Engineer: The target is a cupin type-2 domain-containing protein: MPTDLSSQYVFLDAAGHATALAGGDAFWSQPKEDLARYGRGWLVSEYACARDWPQWEMHPQADEIVRLMAGAADLHLEGPAGARVVRLRAGDAYVVPRGAWHTLKVVESCRILHITMGAGTQHRPV

The starting design is an 85-residue minibinder: GEEEGLSEEERKRRRLFRKMHRLFMRAIEDPEARKEVYKELDEIAKGSEELQEIVEEFKKNVEDKEFFPMLMGLLHEFVDKILAR

Analyst: Every structure and outcome here is predicted, and none is measured.

Engineer: Is the binder mutant with F17H, M70F and G73L predicted to bind the target more strongly?

Analyst: Yes, it appears to, and it becomes the current lead. On binder helix 4, L73 reaches target H123, where glycine made no lasting contact, while F70 keeps target P54 but loses Q55. On helix 1, H17 keeps target P31 but gives up S29 and Q30. Binder H76 also leaves P31. Leucine may fill an empty space, though no single mutation can take the credit.

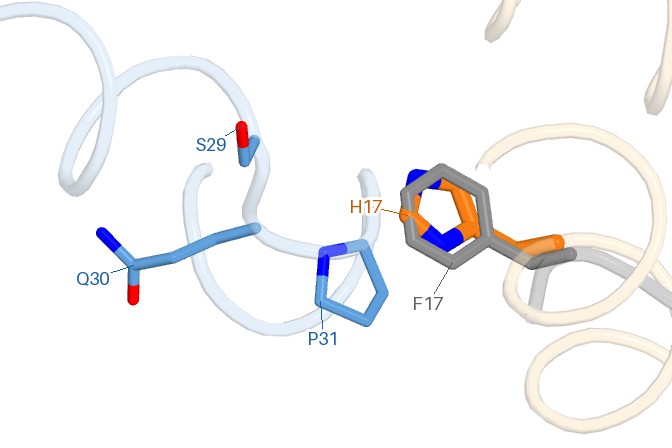
F17H beside target S29, Q30 and P31, with the old side chain gray, the new one orange and target residues blue. These views use one predicted model apiece and draw its polar contacts as dashes; the discussion ignores those that don't recur across predictions.

Engineer: Would the current lead bind better or worse after H17M, M72R and L74V?

Analyst: Far worse, by the prediction. In the lead, H17 rests on target P31 and M72 on target W28 and S29, while L74 has no stable partner. The mutant cannot be placed reliably, so its contacts are unknown. A charged arginine may be a poor substitute for methionine against that tryptophan.

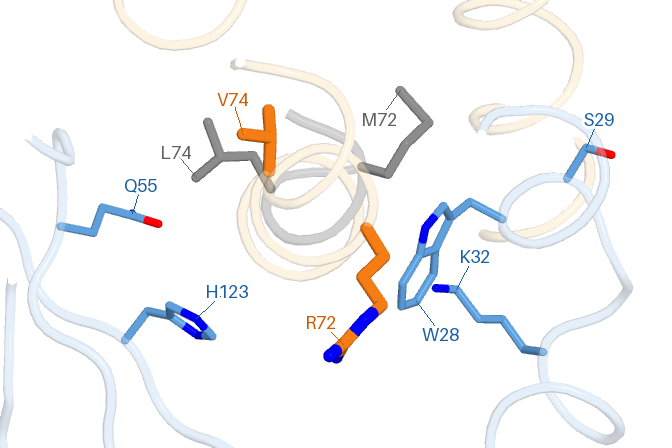
M72R and L74V, with target W28, S29, K32, Q55 and H123.

Engineer: Can you tell me whether binding gets worse or better with E10K, F70L and E77Y?

Analyst: Much worse, the predictions suggest. Binder E77 hydrogen-bonds to target H123 and lies against it, whereas tyrosine only grazes it. L70 still meets target P54, K10 newly brushes target E33, and binder D64 stops packing against target R51. The lost hydrogen bond is one plausible cost.

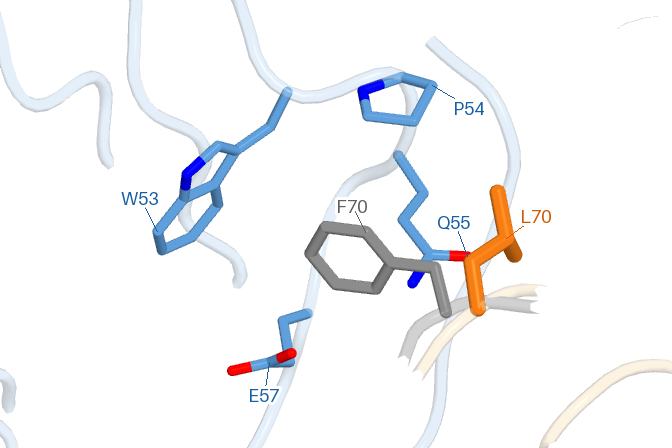
F70L, with target W53, P54, Q55 and E57.

Engineer: Would F67H, F68L and E77L tighten or loosen the grip on the target?

Analyst: Loosen it greatly, as modelled. Binder F68 lies against target D25 and W28, but leucine meets G24 and D25 and misses the tryptophan. L77 lets go of target H123, and binder R13 and E57 lose packing too. There are gains, including H67 reaching target W53 and the backbone of R51, but they apparently cannot make up for the losses.

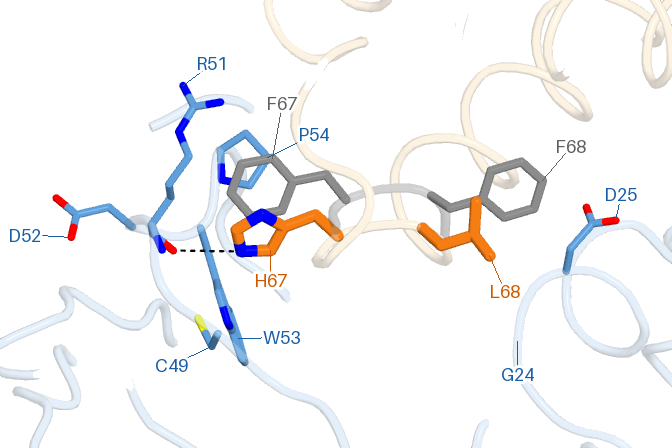
F67H and F68L, with target G24, D25, R51, W53 and P54.

Engineer: Weaker or stronger: the binder with P69T, F70M and L74R?

Analyst: Much weaker in the prediction, with no trustworthy bound arrangement. In the current lead, P69 sits against target W28 and F70 against target P54, while L74 makes no consistent contact. Replacing both rings and adding a charge might disturb the fit of helix 4, but the cause remains open.

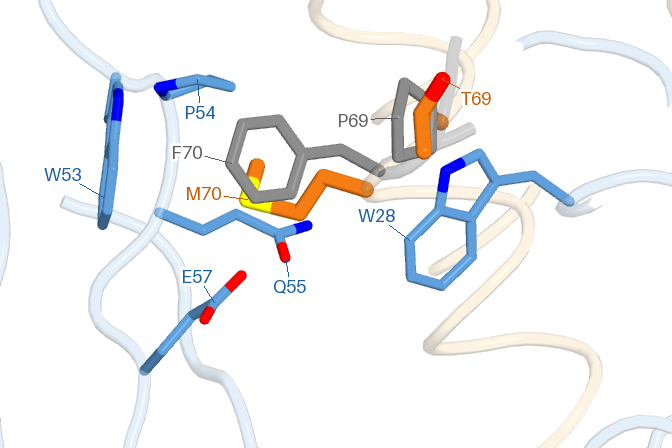
P69T and F70M laid onto the earlier design's pose, with target W28, W53, P54 and Q55.

Engineer: Do E66Y, L73K and D80E compromise recognition of the target?

Analyst: Yes, predicted recognition is badly compromised, and no dependable placement emerges. All three replace interface residues. Binder E66 touches target C49 and A50 and hydrogen-bonds to the backbone of A50 and R51. L73 leans on target H123, and D80 forms a salt bridge with target K32. Tyrosine probably cannot reproduce the carboxylate's backbone bonds, though either other mutation could also hurt.

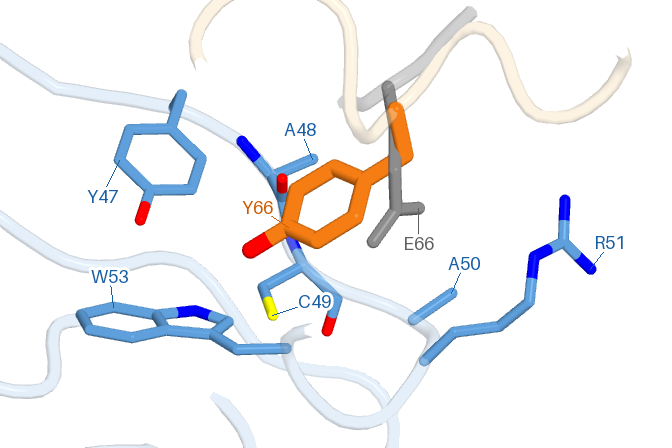
E66Y laid onto the earlier design's pose, with target C49, A50 and R51.

Engineer: Is the H17Y, E57Q and F67H mutant predicted to bind more strongly?

Analyst: No, it appears to bind far more weakly. Binder Y17 keeps target P31 and adds hydrogen bonds to the backbone of S29 and Q30, while Q57 on helix 3 retains target P125. H67 holds target P54 but loses R51, and binder H76 regains target P31. These contacts do not explain so large a drop.

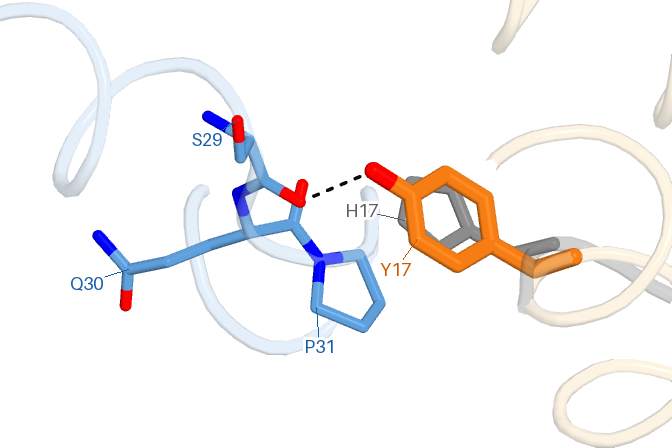
H17Y, with target S29, Q30 and P31.

Engineer: Would binding be better or worse after H21V, L74H and E77L?

Analyst: Far worse, as computed. Binder V21 still touches target S29 but lacks histidine's hydrogen bond, L77 loses target H123, and position 74 stays out of contact. Among other shifts, binder E66 loses its bond to the target R51 backbone, while binder N61 gains one to that residue. Replacing two hydrogen-bonding side chains with nonpolar ones may be the problem.

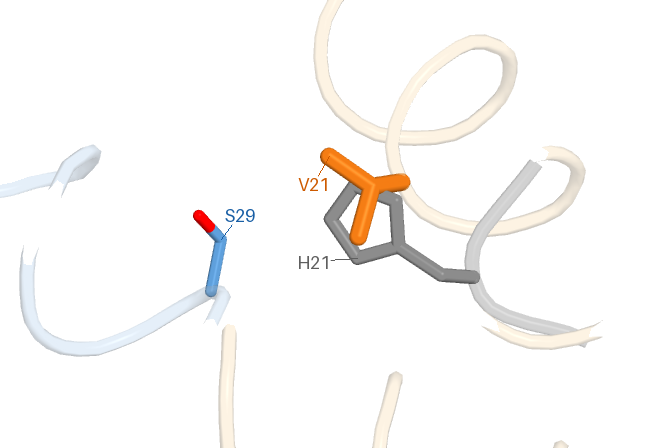
H21V, with target S29.

Engineer: Does binding get worse or better with R13F, L73K and E77Q?

Analyst: Much worse is the expectation, and the mutant's position on the target is uncertain. Binder R13 forms a salt bridge with target E33, which phenylalanine cannot do. L73 and E77 both engage target H123, so adding a positive charge and removing a negative one there may also be unfavorable.

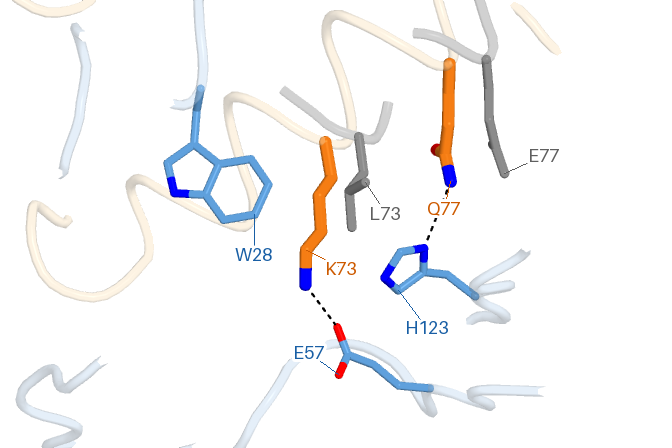
L73K and E77Q, with target W28, E57 and H123.

Engineer: Would N61F alone tighten or loosen the grip?

Analyst: Neither, according to the prediction, so it is not carried forward. At this helix 3 position, asparagine and phenylalanine both rest against target P54, while binder E57 loses target P125 in the mutant. The larger ring finds no additional partner.

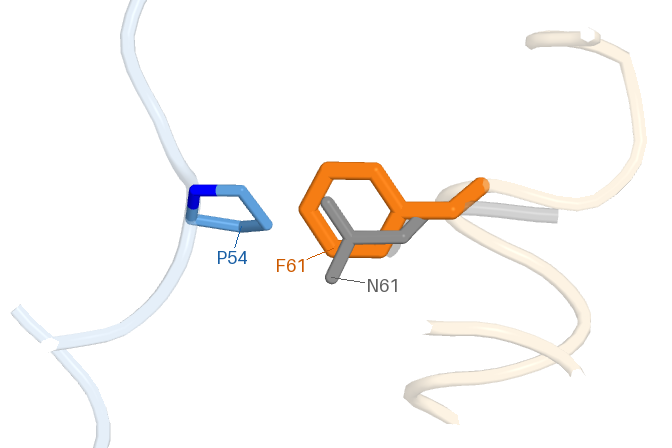
N61F, with target P54.

Engineer: Weaker or stronger: the binder with K65R?

Analyst: Stronger, as predicted, and this is now the current lead. Binder K65, on helix 4, has no stable contact with the target, whereas arginine forms a salt bridge with target D25. Both are positive, so the gain probably comes from arginine's reach and its flat guanidinium group, which pairs well with a carboxylate.

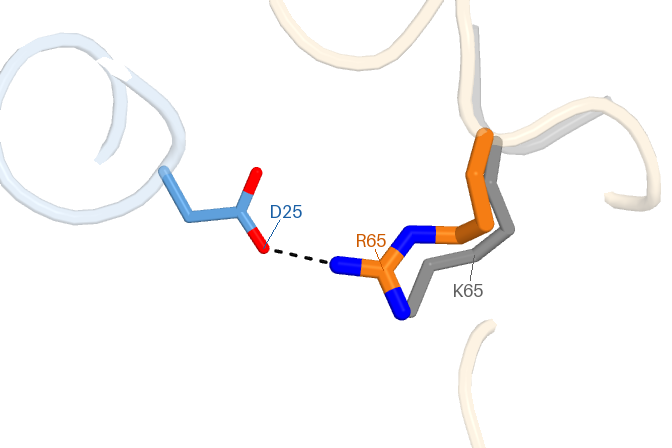
K65R, with target D25.

Engineer: With R65 in place, does N61F compromise recognition?

Analyst: No, modelled recognition is essentially unaffected, and the lead keeps N61. Again phenylalanine takes over the contact with target P54 while binder E57 comes away from target P125. Extra hydrophobic bulk here seems to offer no net benefit.

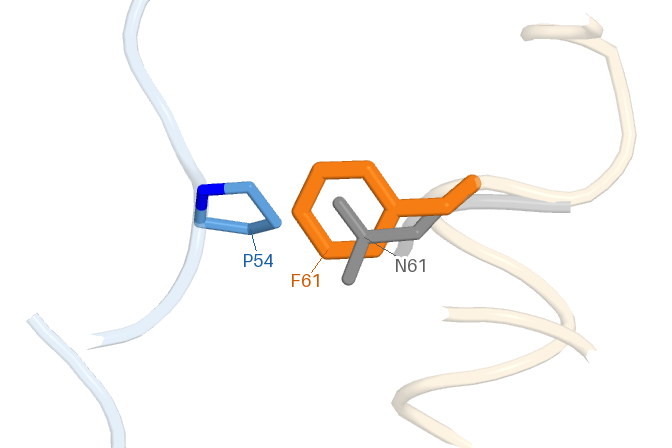
N61F, shown beside target P54.

Engineer: Is the E77D mutant predicted to bind more strongly?

Analyst: No, it appears comparable, so the lead is unchanged. In the current lead, E77 only skims target H123. The shorter aspartate hydrogen-bonds to it, and binder F70 picks up target W53. Either acid seems acceptable here, and added contacts need not mean a better design.

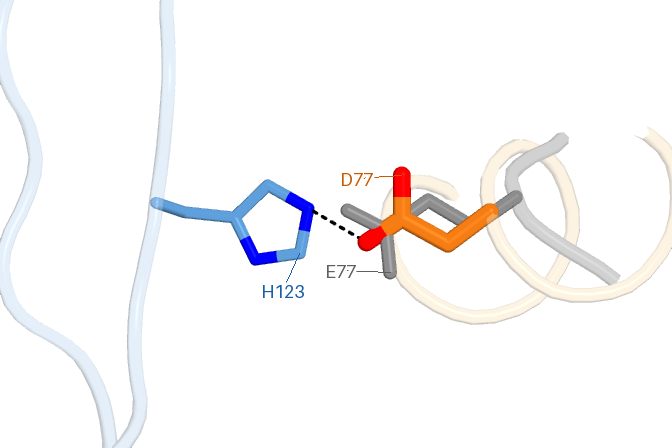
E77D, with target H123.

Engineer: Would the binder do better or worse after R13K, D64E and F68L?

Analyst: Far worse, in predicted binding. Binder R13 lies against target K32 and E33 and pairs with the latter's charge. Lysine loses all of that, though it also avoids the like charge of K32. In the binder loop, E64 preserves the salt bridge to target R51, while L68 keeps target D25 but again misses W28. The lost bridge and the lost aromatic contact are both plausible causes.

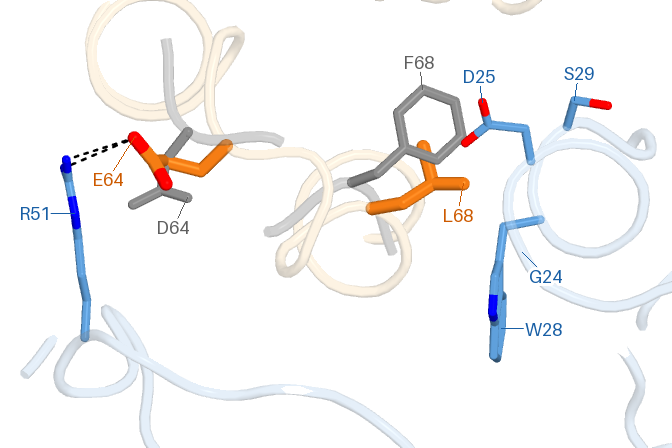
F68L and D64E, with target D25, W28 and R51.

Engineer: Can you tell me whether binding gets worse or better with R65Q, F67M and E77M?

Analyst: Much worse, going by the prediction. Neutral Q65 gives up the salt bridge to target D25, and M77 loses the light touch on target H123. M67 keeps target R51 and P54. Other contacts rearrange, with binder E66 losing its bond to the target R51 backbone. Since R65 helps on its own, removing it probably contributes.

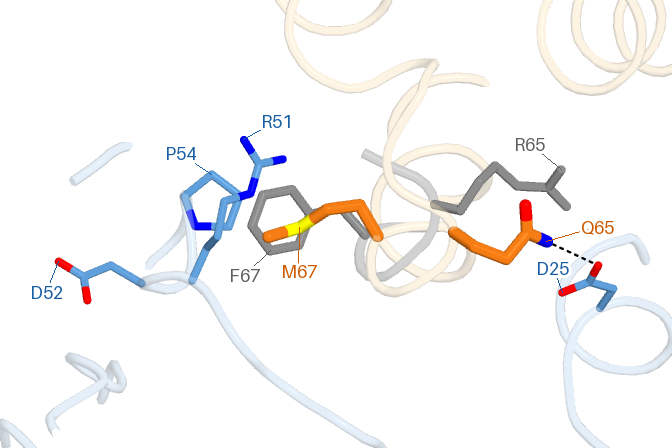
F67M and R65Q, with target D25, R51 and P54.

Engineer: Would S7T, F67N and E77D tighten or loosen the grip?

Analyst: Tighten it, as modelled, and all three join the current lead. Binder position 7, in a loop, has no lasting target contact either way. N67 keeps target P54 but releases R51, which gains a salt bridge with binder E66. D77 hydrogen-bonds to target H123, and binder N61 leaves target P54. E77D alone makes little difference, so the gain seems to need at least one of the others. Perhaps the smaller asparagine leaves room for the new bridge.

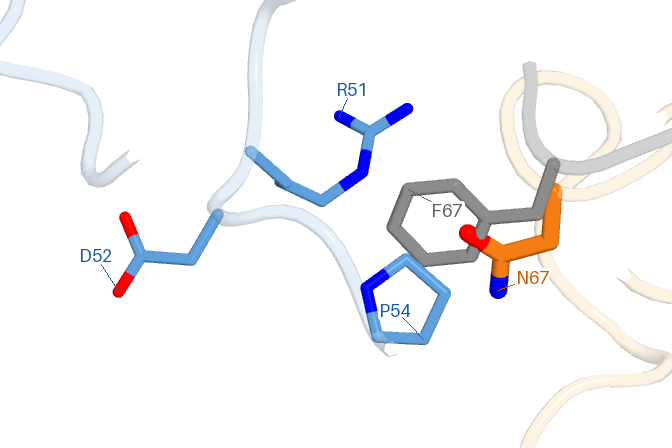
F67N, with target R51, D52 and P54.

Engineer: Weaker or stronger: the binder with M72L?

Analyst: Far weaker, by the prediction, so methionine stays. Binder M72 nestles against target W28 and S29, and the leucine mutant has no reliable placement. Hydrophobicity alone appears insufficient. The flexible, unbranched methionine, whose sulfur suits aromatic rings, may fit where branched leucine cannot.

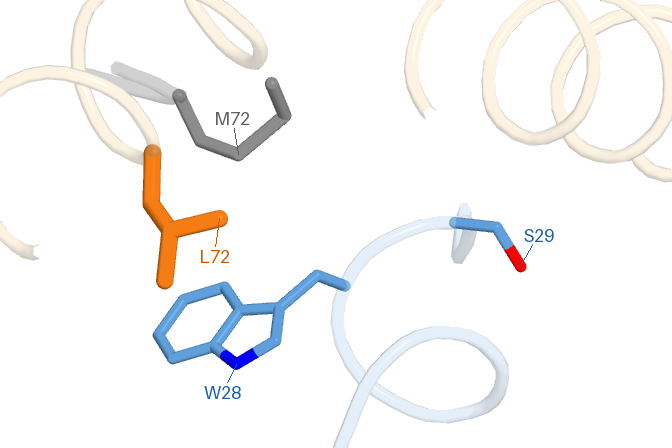
M72L, with target W28 and S29.

Engineer: Which design is best overall?

Analyst: The one carrying S7T, F17H, K65R, F67N, M70F, G73L and E77D. It is predicted to be far better than the start, with a confidently modelled interface. Its sequence is: GEEEGLTEEERKRRRLHRKMHRLFMRAIEDPEARKEVYKELDEIAKGSEELQEIVEEFKKNVEDRENFPFLMLLLHDFVDKILAR

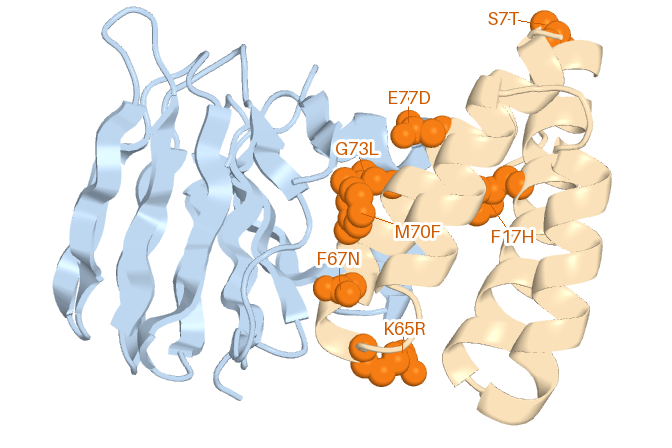
The whole final complex, with the target pale blue, the binder pale orange and side chains that differ from the start as orange spheres.

Engineer: What does this target want from a binder?

Analyst: The predictions favor an interface carried mainly by binder helix 4. Single mutations give the clearest evidence, supporting arginine at 65 for target D25 and methionine at 72 for target W28 and S29. Binder F68 and P69 add ring surfaces against that tryptophan, while F70 covers target P54 and Q55, and L73 meets target H123. Binder position 67 need not be aromatic, since asparagine serves in the best design.

Around this packing, the favored design matches charges: binder R13 and R14 with target E33 and D34, binder D64 and E66 with target R51, and binder D80 with target K32. Hydrogen bonds link binder H21 to target S29, binder E66 and H76 to the target backbone, and an acid at binder 77 to target H123.

The predictions argue against leucine at binder 72 and show no benefit from phenylalanine at 61. More tentatively, because these mutations come in groups, they disfavor leucine at 68, lysine at 73, losing the acid at 77, and replacing R13 or L74, even though L74 has no stable target contact.